# Nanobody substitutions against UPF0147 protein GU362_03425

The target is UPF0147 protein GU362_03425 from Nitrososphaerota.

Target sequence: MSPSNKLENEKKIEQVVQQLTPLLTNKGIPRSLRNMLKETLDQLQDNSVSPAIRAANTVSVLEEVSQDPNIPSHIRVLIWNMMSLLETIRETS

Starting nanobody, numbered sequentially: EVQLVESGGGLVQPGGSLRLSCAASGRTSGIFAVGWFRQAPGQEREFVALIIFIDDSTDYSDSAKGRFTISRDNAKNTVYLQMNSLKPEDTGVYFCAAFVFGSPVGQYWGQGTQVTVSS

Co-folded model of the target and the binder:
């Protein structure tokens, strides 16, 4: 794995962390969904787990949140964008 | 490698109208949504309007509903914000942003266009 690939993956994760953090206090999002986002944000920041595994777990949670009909459309688009970014994170061997 | 250029801002009296344009160029095929955001001095950038390209569905902030209309011209790669019944509270710099599959949020913004609502 080249250093630039590892750095790029961590930058993508950091960008998602920055996008998720303000959603935790956004009252336009139902509390149960905010709790799901908090839990996935915590595990996304767990550096003992590989970026690819953290990304895959986060995509699964974000997909569930994005399907809830009570989420505002502009928040759903943010979630879709974060999912698409995380899906570009790949393990190399 | 998406470039966005806003235009159509200016000075207008309360109750007036403006039409903002957001022209997209470059690799535009990955754009799935465009939003308008605005920022007043000393304030955070806030959401105004969104259009989703797959079905042309739209959404608006509470302050924009009933006064602003987002639309697009697919042939011109341009998204519009029609602003009617403008109020001094609408004063700020208006930015368009493109949401692109596989790219981070906040990577594709225009430079902004100033809207000033004052008598």
């Amino acid at each position: 794995m080249s250093p630039s690939n590892k750095l790029e993956n961590e930058k993508k994760i950091e960008q998602v962390v920055q996008q998720l953090t303000p959603l935790l206090t956004n009252k336009g999002i139902p509390r149960s969904l905010r709790n799901m986002l908090k839990e996935t944000l915590d595990q996304l920041q767990d550096n003992s787990v590989s970026p690819a595994i953290r990304a895959a777990n986060t995509v699964s949670v974000l997909e569930e949140v994005s399907q809830d009909p009570n989420i505002p459309s502009h928040i759903r688009v943010l979630i879709w964008n974060m999912m698409s970014l995380l899906e570009t994170i790949r393990e190399t061997s | 490698e998406v470039q966005l250029v806003e235009s159509g801002g200016g000075l207008v009296q309360p109750g007036g109208s403006l039409r903002l344009s957001c022209a997209a160029s470059g690799r535009t095929s990955g754009i799935f949504a465009v939003g308008w955001f605005r920022q007043a001095p000393g304030q955070e950038r806030e959401f105004v309007a969104l259009i989703i390209f797959i079905d042309d569905s739209t959404d608006y902030s509470d302050s924009a509903k009933g006064r602003f209309t987002i639309s697009r011209d697919n042939a011109k790669n341009t998204v519009y914000l029609q602003m009617n019944s403008l109020k001094p509270e609408d004063t700020g710099v208006y930015f368009c942003a493109a949401f692109v599959f596989g790219s981070p949020v906040g990577q594709y913004w225009g430079q902004g266009t100033q809207v000033t609502v004052s008598s």

All structures and binding changes here are computed, and none has been checked by experiment.

## Round 1

The binder takes Phe101Ser in CDR3. The starting design has no reliable placement on the target, so Phe101 has no assignable contacts. Predicted affinity is lower, and the start remains the running best. The variant's placement is also uncertain, so contacts cannot explain the drop.

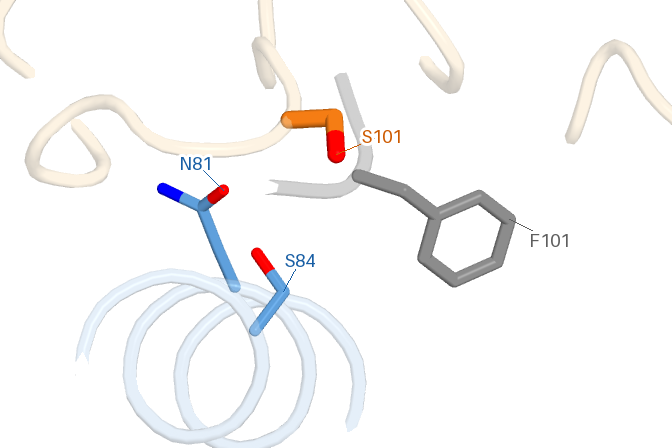
Phe101Ser near target Asn81 and Ser84, with the old side chain gray, the new one orange and target residues blue. Dashes in these pictures mark polar contacts in a single prediction; the text follows the consensus of the predictions, so the two can differ.

## Round 2

Asp59Thr in CDR2 joins Val100Phe and Pro104Thr in CDR3, again without known starting contacts. The set is computed to be unfavorable and is dropped. No dependable complex emerges, and no single substitution can be blamed.

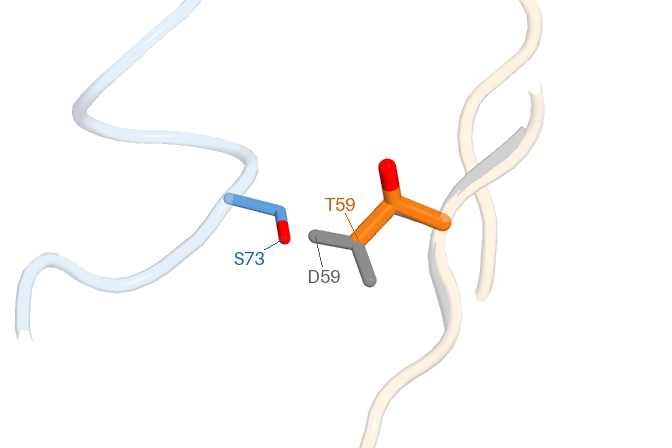
Asp59Thr near target Ser73, with the old binder laid onto the new pose.

## Round 3

Gly102Tyr and Ser103Asp replace two small CDR3 residues whose contacts are unknown. Predicted affinity is higher, making this the running best. The backbone of Tyr102 hydrogen-bonds to target Ser84, and the residue rests against Ser84 and Thr88, while Asp103 grazes target Leu85. Replacing a flexible glycine may steady the loop along the helix, though the two substitutions are not separated here.

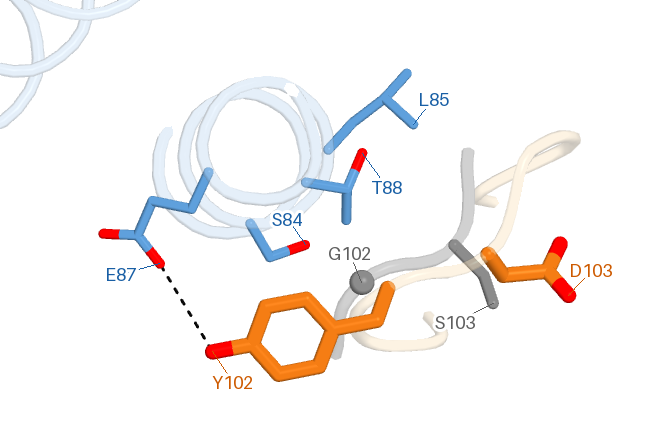
Gly102Tyr and Ser103Asp beside target Ser84, Leu85, Glu87 and Thr88.

## Round 4

Phe99Tyr adds a hydroxyl to a CDR3 ring that lies against target Val77 and Leu78. The substitution is computed to be favorable and is kept. Tyr99 touches the same pair, so the contacts do not explain the gain. The hydroxyl may suit the polar edge of this hydrophobic patch.

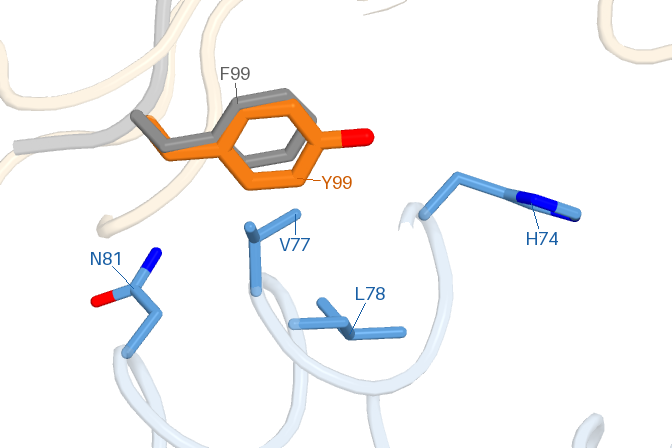
Phe99Tyr with target His74, Val77, Leu78 and Asn81.

## Round 5

Phe32Val in CDR1 comes with Val100Pro and Phe101Ser. On the target, Phe32 contacts Val77 and Asn81, Val100 brushes Asn81, and Phe101 leans on Trp80 and Ser84. Predicted affinity is much lower, and the running best stands. The variant cannot be placed reliably, plausibly because it gives up too much nonpolar surface.

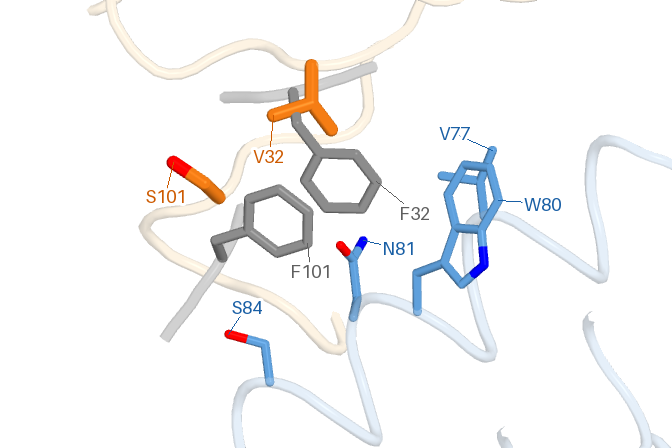
Phe32Val and Phe101Ser with target Val77, Trp80, Asn81 and Ser84.

## Round 6

Val100Pro is paired with Tyr102Arg. Val100 only skims target Asn81, while Tyr102 meets target Ser84 and Thr88 and bonds to Ser84 through its backbone. The pair is computed to be strongly unfavorable and is discarded. No clear binding mode remains. Proline restricts the backbone and might impose a loop shape that fits poorly here, but its effect is not isolated.

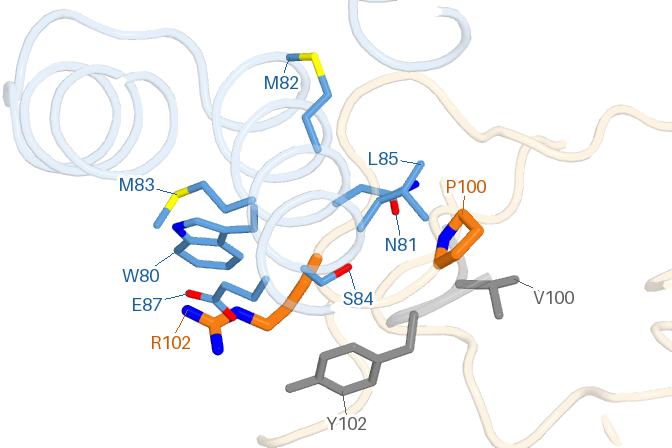
Tyr102Arg and Val100Pro laid onto the earlier pose, near target Trp80, Asn81, Ser84 and Leu85.

## Round 7

Phe32Val, Val100Pro and Tyr102Arg are made together. Beforehand, Phe32 sits against target Val77 and Asn81, Val100 just reaches Asn81, and Tyr102 engages Ser84 and Thr88. Predicted affinity is higher, and all three enter the running best.

Val32 lightly touches target Val77, as Pro100 does Asn81. Arg102 makes backbone hydrogen bonds to target Asn81 and Ser84, bonds to the Ser84 backbone, and lies along Ser84, Leu85 and Thr88. Binder Asp103 gains backbone bonds to target Gln19 and Asn81, while binder Ile52 loses contact with Val77, and Phe101 with Trp80. Only Phe32Val distinguishes this variant from that of round 6, so the smaller residue may make room for the altered CDR3.

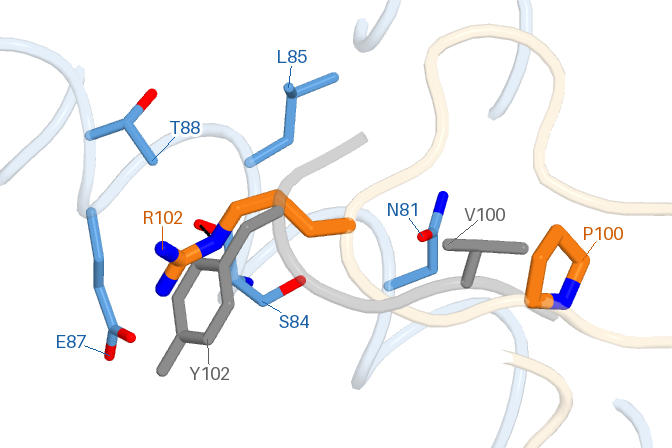
Tyr102Arg and Val100Pro with target Asn81, Ser84, Leu85 and Thr88.

## Round 8

Phe101Met replaces a binder ring that now contacts only target Ser84. The change is computed to be favorable and carries forward. Met101 settles against target Trp80 and Asn81, although binder Ala33 leaves Val77 and Arg102 loses its bond to the Ser84 backbone. A flexible nonpolar chain probably reaches the tryptophan more easily than a rigid ring in this loop, while offering surface that serine lacks.

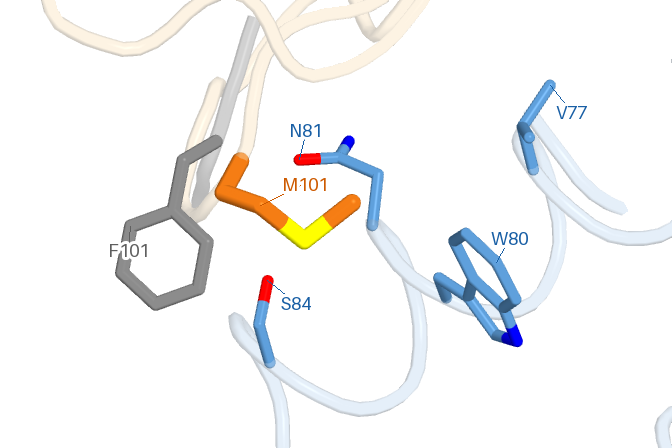
Phe101Met among target Val77, Trp80, Asn81 and Ser84.

## Round 9

Leu50Tyr and Asp59Glu in CDR2 accompany Arg102Ser. Leu50 and Asp59 both touch target Ser73, Asp59 with a hydrogen bond, and Arg102 engages target Asn81, Ser84 and Thr88. Predicted affinity is far lower, so none is kept. The binder's position becomes uncertain. Crowding near Ser73 or lost packing at position 102 could each contribute.

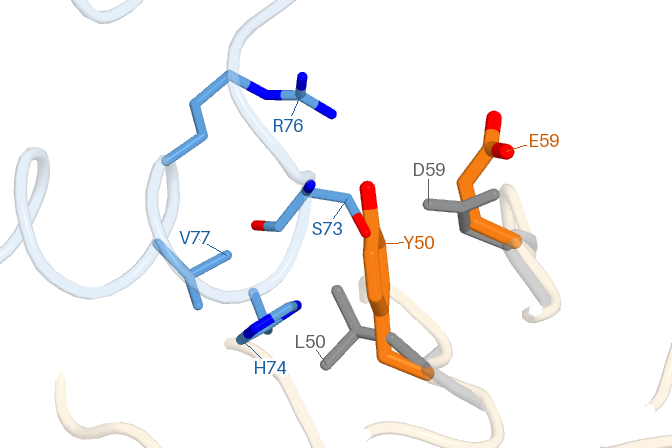
Leu50Tyr and Asp59Glu laid onto the earlier pose, near target Ser73, His74, Arg76 and Val77.

## Round 10

Tyr99Phe removes the hydroxyl from the binder ring covering target Val77 and Leu78. This reversal is computed to be strongly unfavorable, and Tyr99 stays. The variant has no trustworthy placement. Together with round 4, this suggests that the hydroxyl matters, although no hydrogen-bond partner is identified.

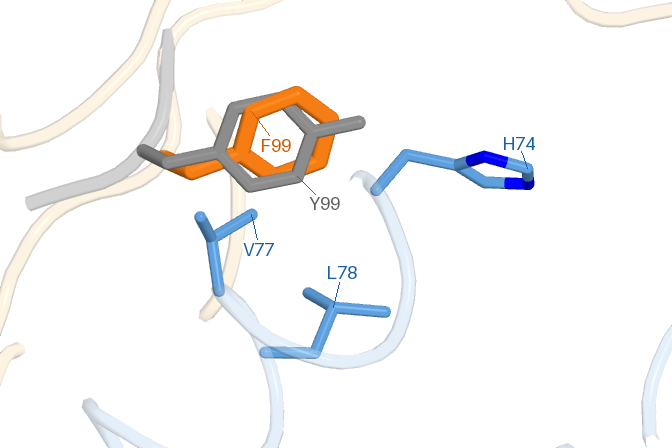
Tyr99Phe laid onto the earlier pose, beside target His74, Val77 and Leu78.

## Round 11

Asp103Ser alters the CDR3 residue whose backbone bonds to target Gln19 and Asn81. Predicted affinity is much lower, and Asp103 is retained. The complex is no longer well defined. Serine has the same backbone groups, so the aspartate side chain may act indirectly, through its charge or by shaping the loop.

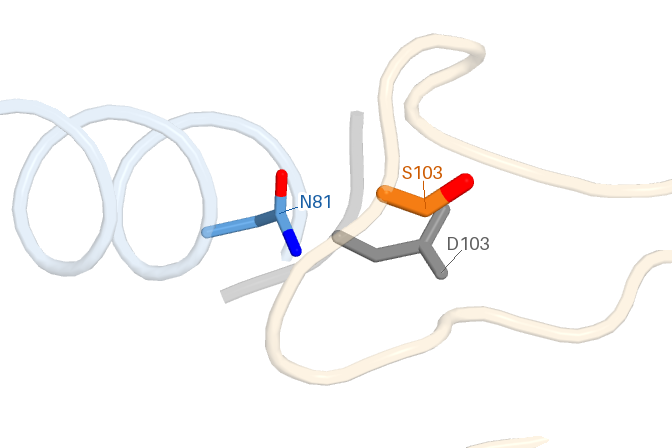
Asp103Ser near target Asn81.

## Round 12

Leu50Asp puts a carboxylate where the binder's leucine meets target Ser73. It is computed to be highly unfavorable and is set aside. No contacts can be assigned with confidence. A likely cost is burying a charge where a nonpolar side chain fitted.

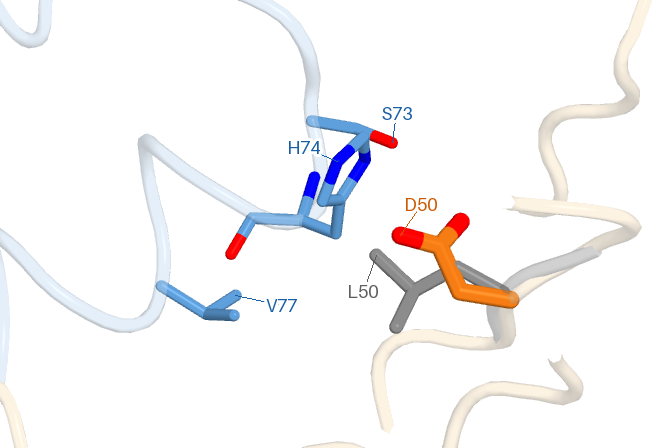
Leu50Asp laid onto the earlier pose, near target Ser73, His74 and Val77.

## Round 13

Arg102Tyr changes a binder residue that lies against target Ser84 and Thr88 and makes backbone bonds to Asn81 and Ser84. Predicted affinity is essentially unchanged, and the running best keeps arginine. Tyr102 reproduces these contacts, suggesting that backbone position and side-chain bulk matter more than charge. This variant also differs from that of round 5 only in having methionine for serine at 101, which supports a need for packing there.

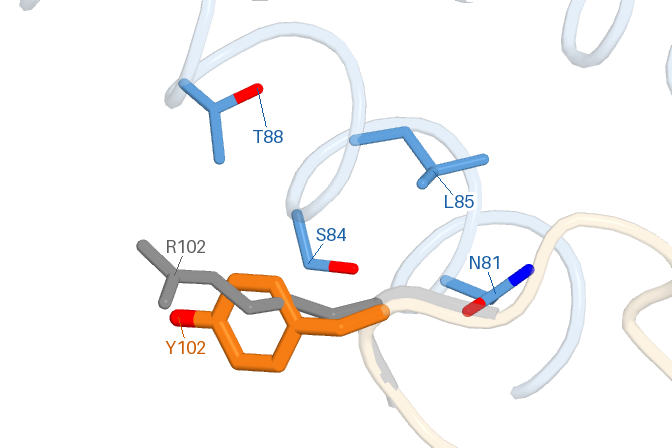
Arg102Tyr with target Asn81, Ser84, Leu85 and Thr88.

## Round 14

Asp59Ser and Tyr99Lys change the binder's hydrogen-bond partner for target Ser73 and its ring over Val77 and Leu78. The combination is computed to be very unfavorable and is not adopted. The variant finds no convincing orientation. Lysine probably suits the hydrophobic patch poorly, though losing Asp59 may also count.

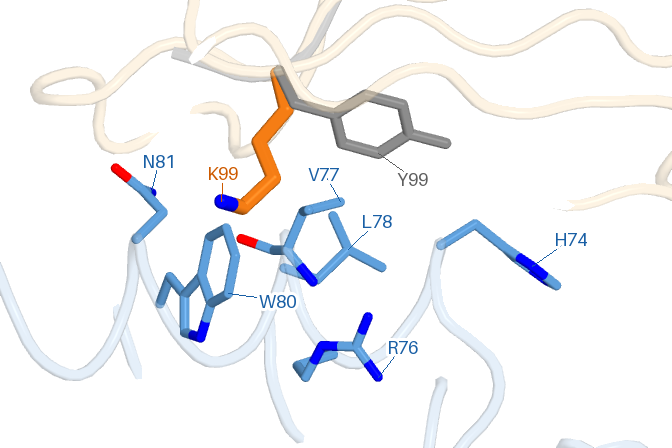
Tyr99Lys laid onto the earlier pose, near target His74, Val77, Leu78 and Asn81.

## Round 15

Tyr99Lys, Arg102Asn and Gly106Asp all fall in CDR3. On the target, Tyr99 covers Val77 and Leu78, Arg102 engages Asn81, Ser84 and Thr88, and Gly106 grazes Gln19, Leu78 and Asn81. Predicted affinity is far lower, leaving the running best in place. The new contacts are uncertain. Losing the ring, shortening residue 102 and crowding the space beside glycine are all possible causes.

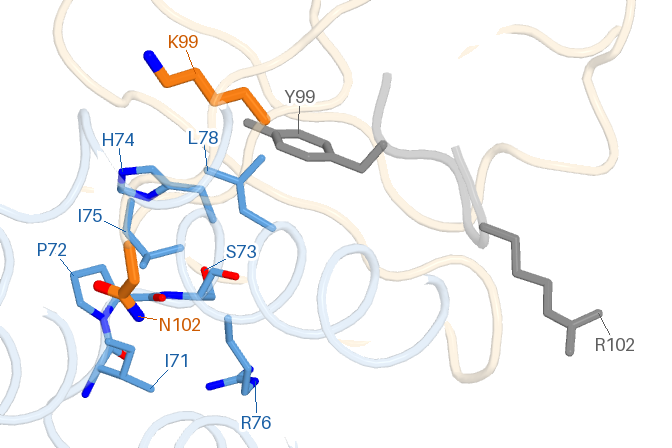
Arg102Asn and Tyr99Lys laid onto the earlier pose, with target Ile71 through Arg76 and Leu78.

## Round 16

Asp59Leu swaps the CDR2 carboxylate that touches and hydrogen-bonds to target Ser73 for a nonpolar group. The substitution is computed to be strongly unfavorable, so Asp59 remains. The binder cannot be positioned with confidence. Leucine's side chain cannot accept a hydrogen bond, which likely accounts for the loss.

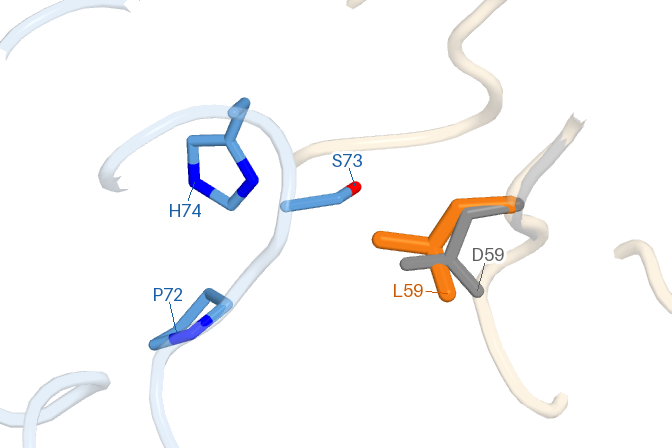
Asp59Leu laid onto the earlier pose, beside target Pro72, Ser73 and His74.

## The resulting design

The overall best is the design from round 8, with much higher predicted affinity than the start and a confidently modelled interface. It carries Phe32Val, Phe99Tyr, Val100Pro, Phe101Met, Gly102Arg and Ser103Asp.

Final sequence: EVQLVESGGGLVQPGGSLRLSCAASGRTSGIVAVGWFRQAPGQEREFVALIIFIDDSTDYSDSAKGRFTISRDNAKNTVYLQMNSLKPEDTGVYFCAAYPMRDPVGQYWGQGTQVTVSS

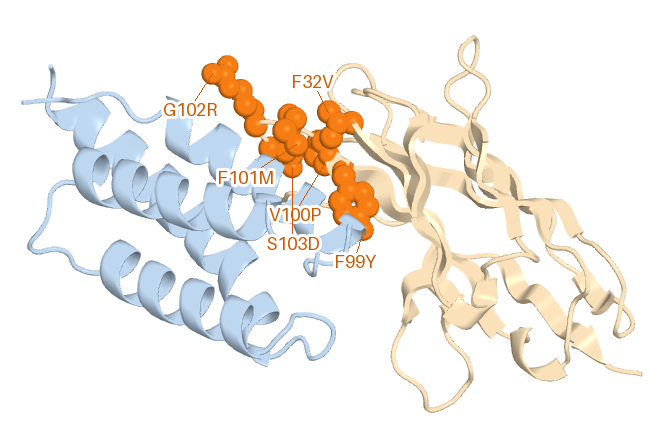
The final complex, with the target pale blue, the binder pale orange and side chains that differ from the start as orange spheres.

## What this target wants from a binder

The predictions favor a CDR3 that lies along the target's helical surface, combining nonpolar packing with backbone hydrogen bonds. They prefer tyrosine to phenylalanine at binder position 99, over target Val77 and Leu78, and methionine at 101, against Trp80. Position 102 accepts either arginine or tyrosine beside target Ser84 and Thr88. Aspartate is preferred to serine at 103, even though its bonds use the backbone. Pro100 with Arg102 is favored when position 32 is valine rather than phenylalanine, so these positions are best judged together.

Near target Ser73, the models favor nonpolar Leu50 and hydrogen-bonding Asp59. The remaining binder contacts were never varied alone: framework Phe37 and Phe47 on target His74, Ile52 on Val77 and Trp80 in the final model, Pro104 on Gln15 and Gln19, and Gln107 on Leu78.

The predictions argue against aspartate at 50, leucine at 59, serine at 101 or 103, and removing the hydroxyl at 99. Lysine at 99 and short polar residues at 102 also look risky, though they appear only alongside other substitutions.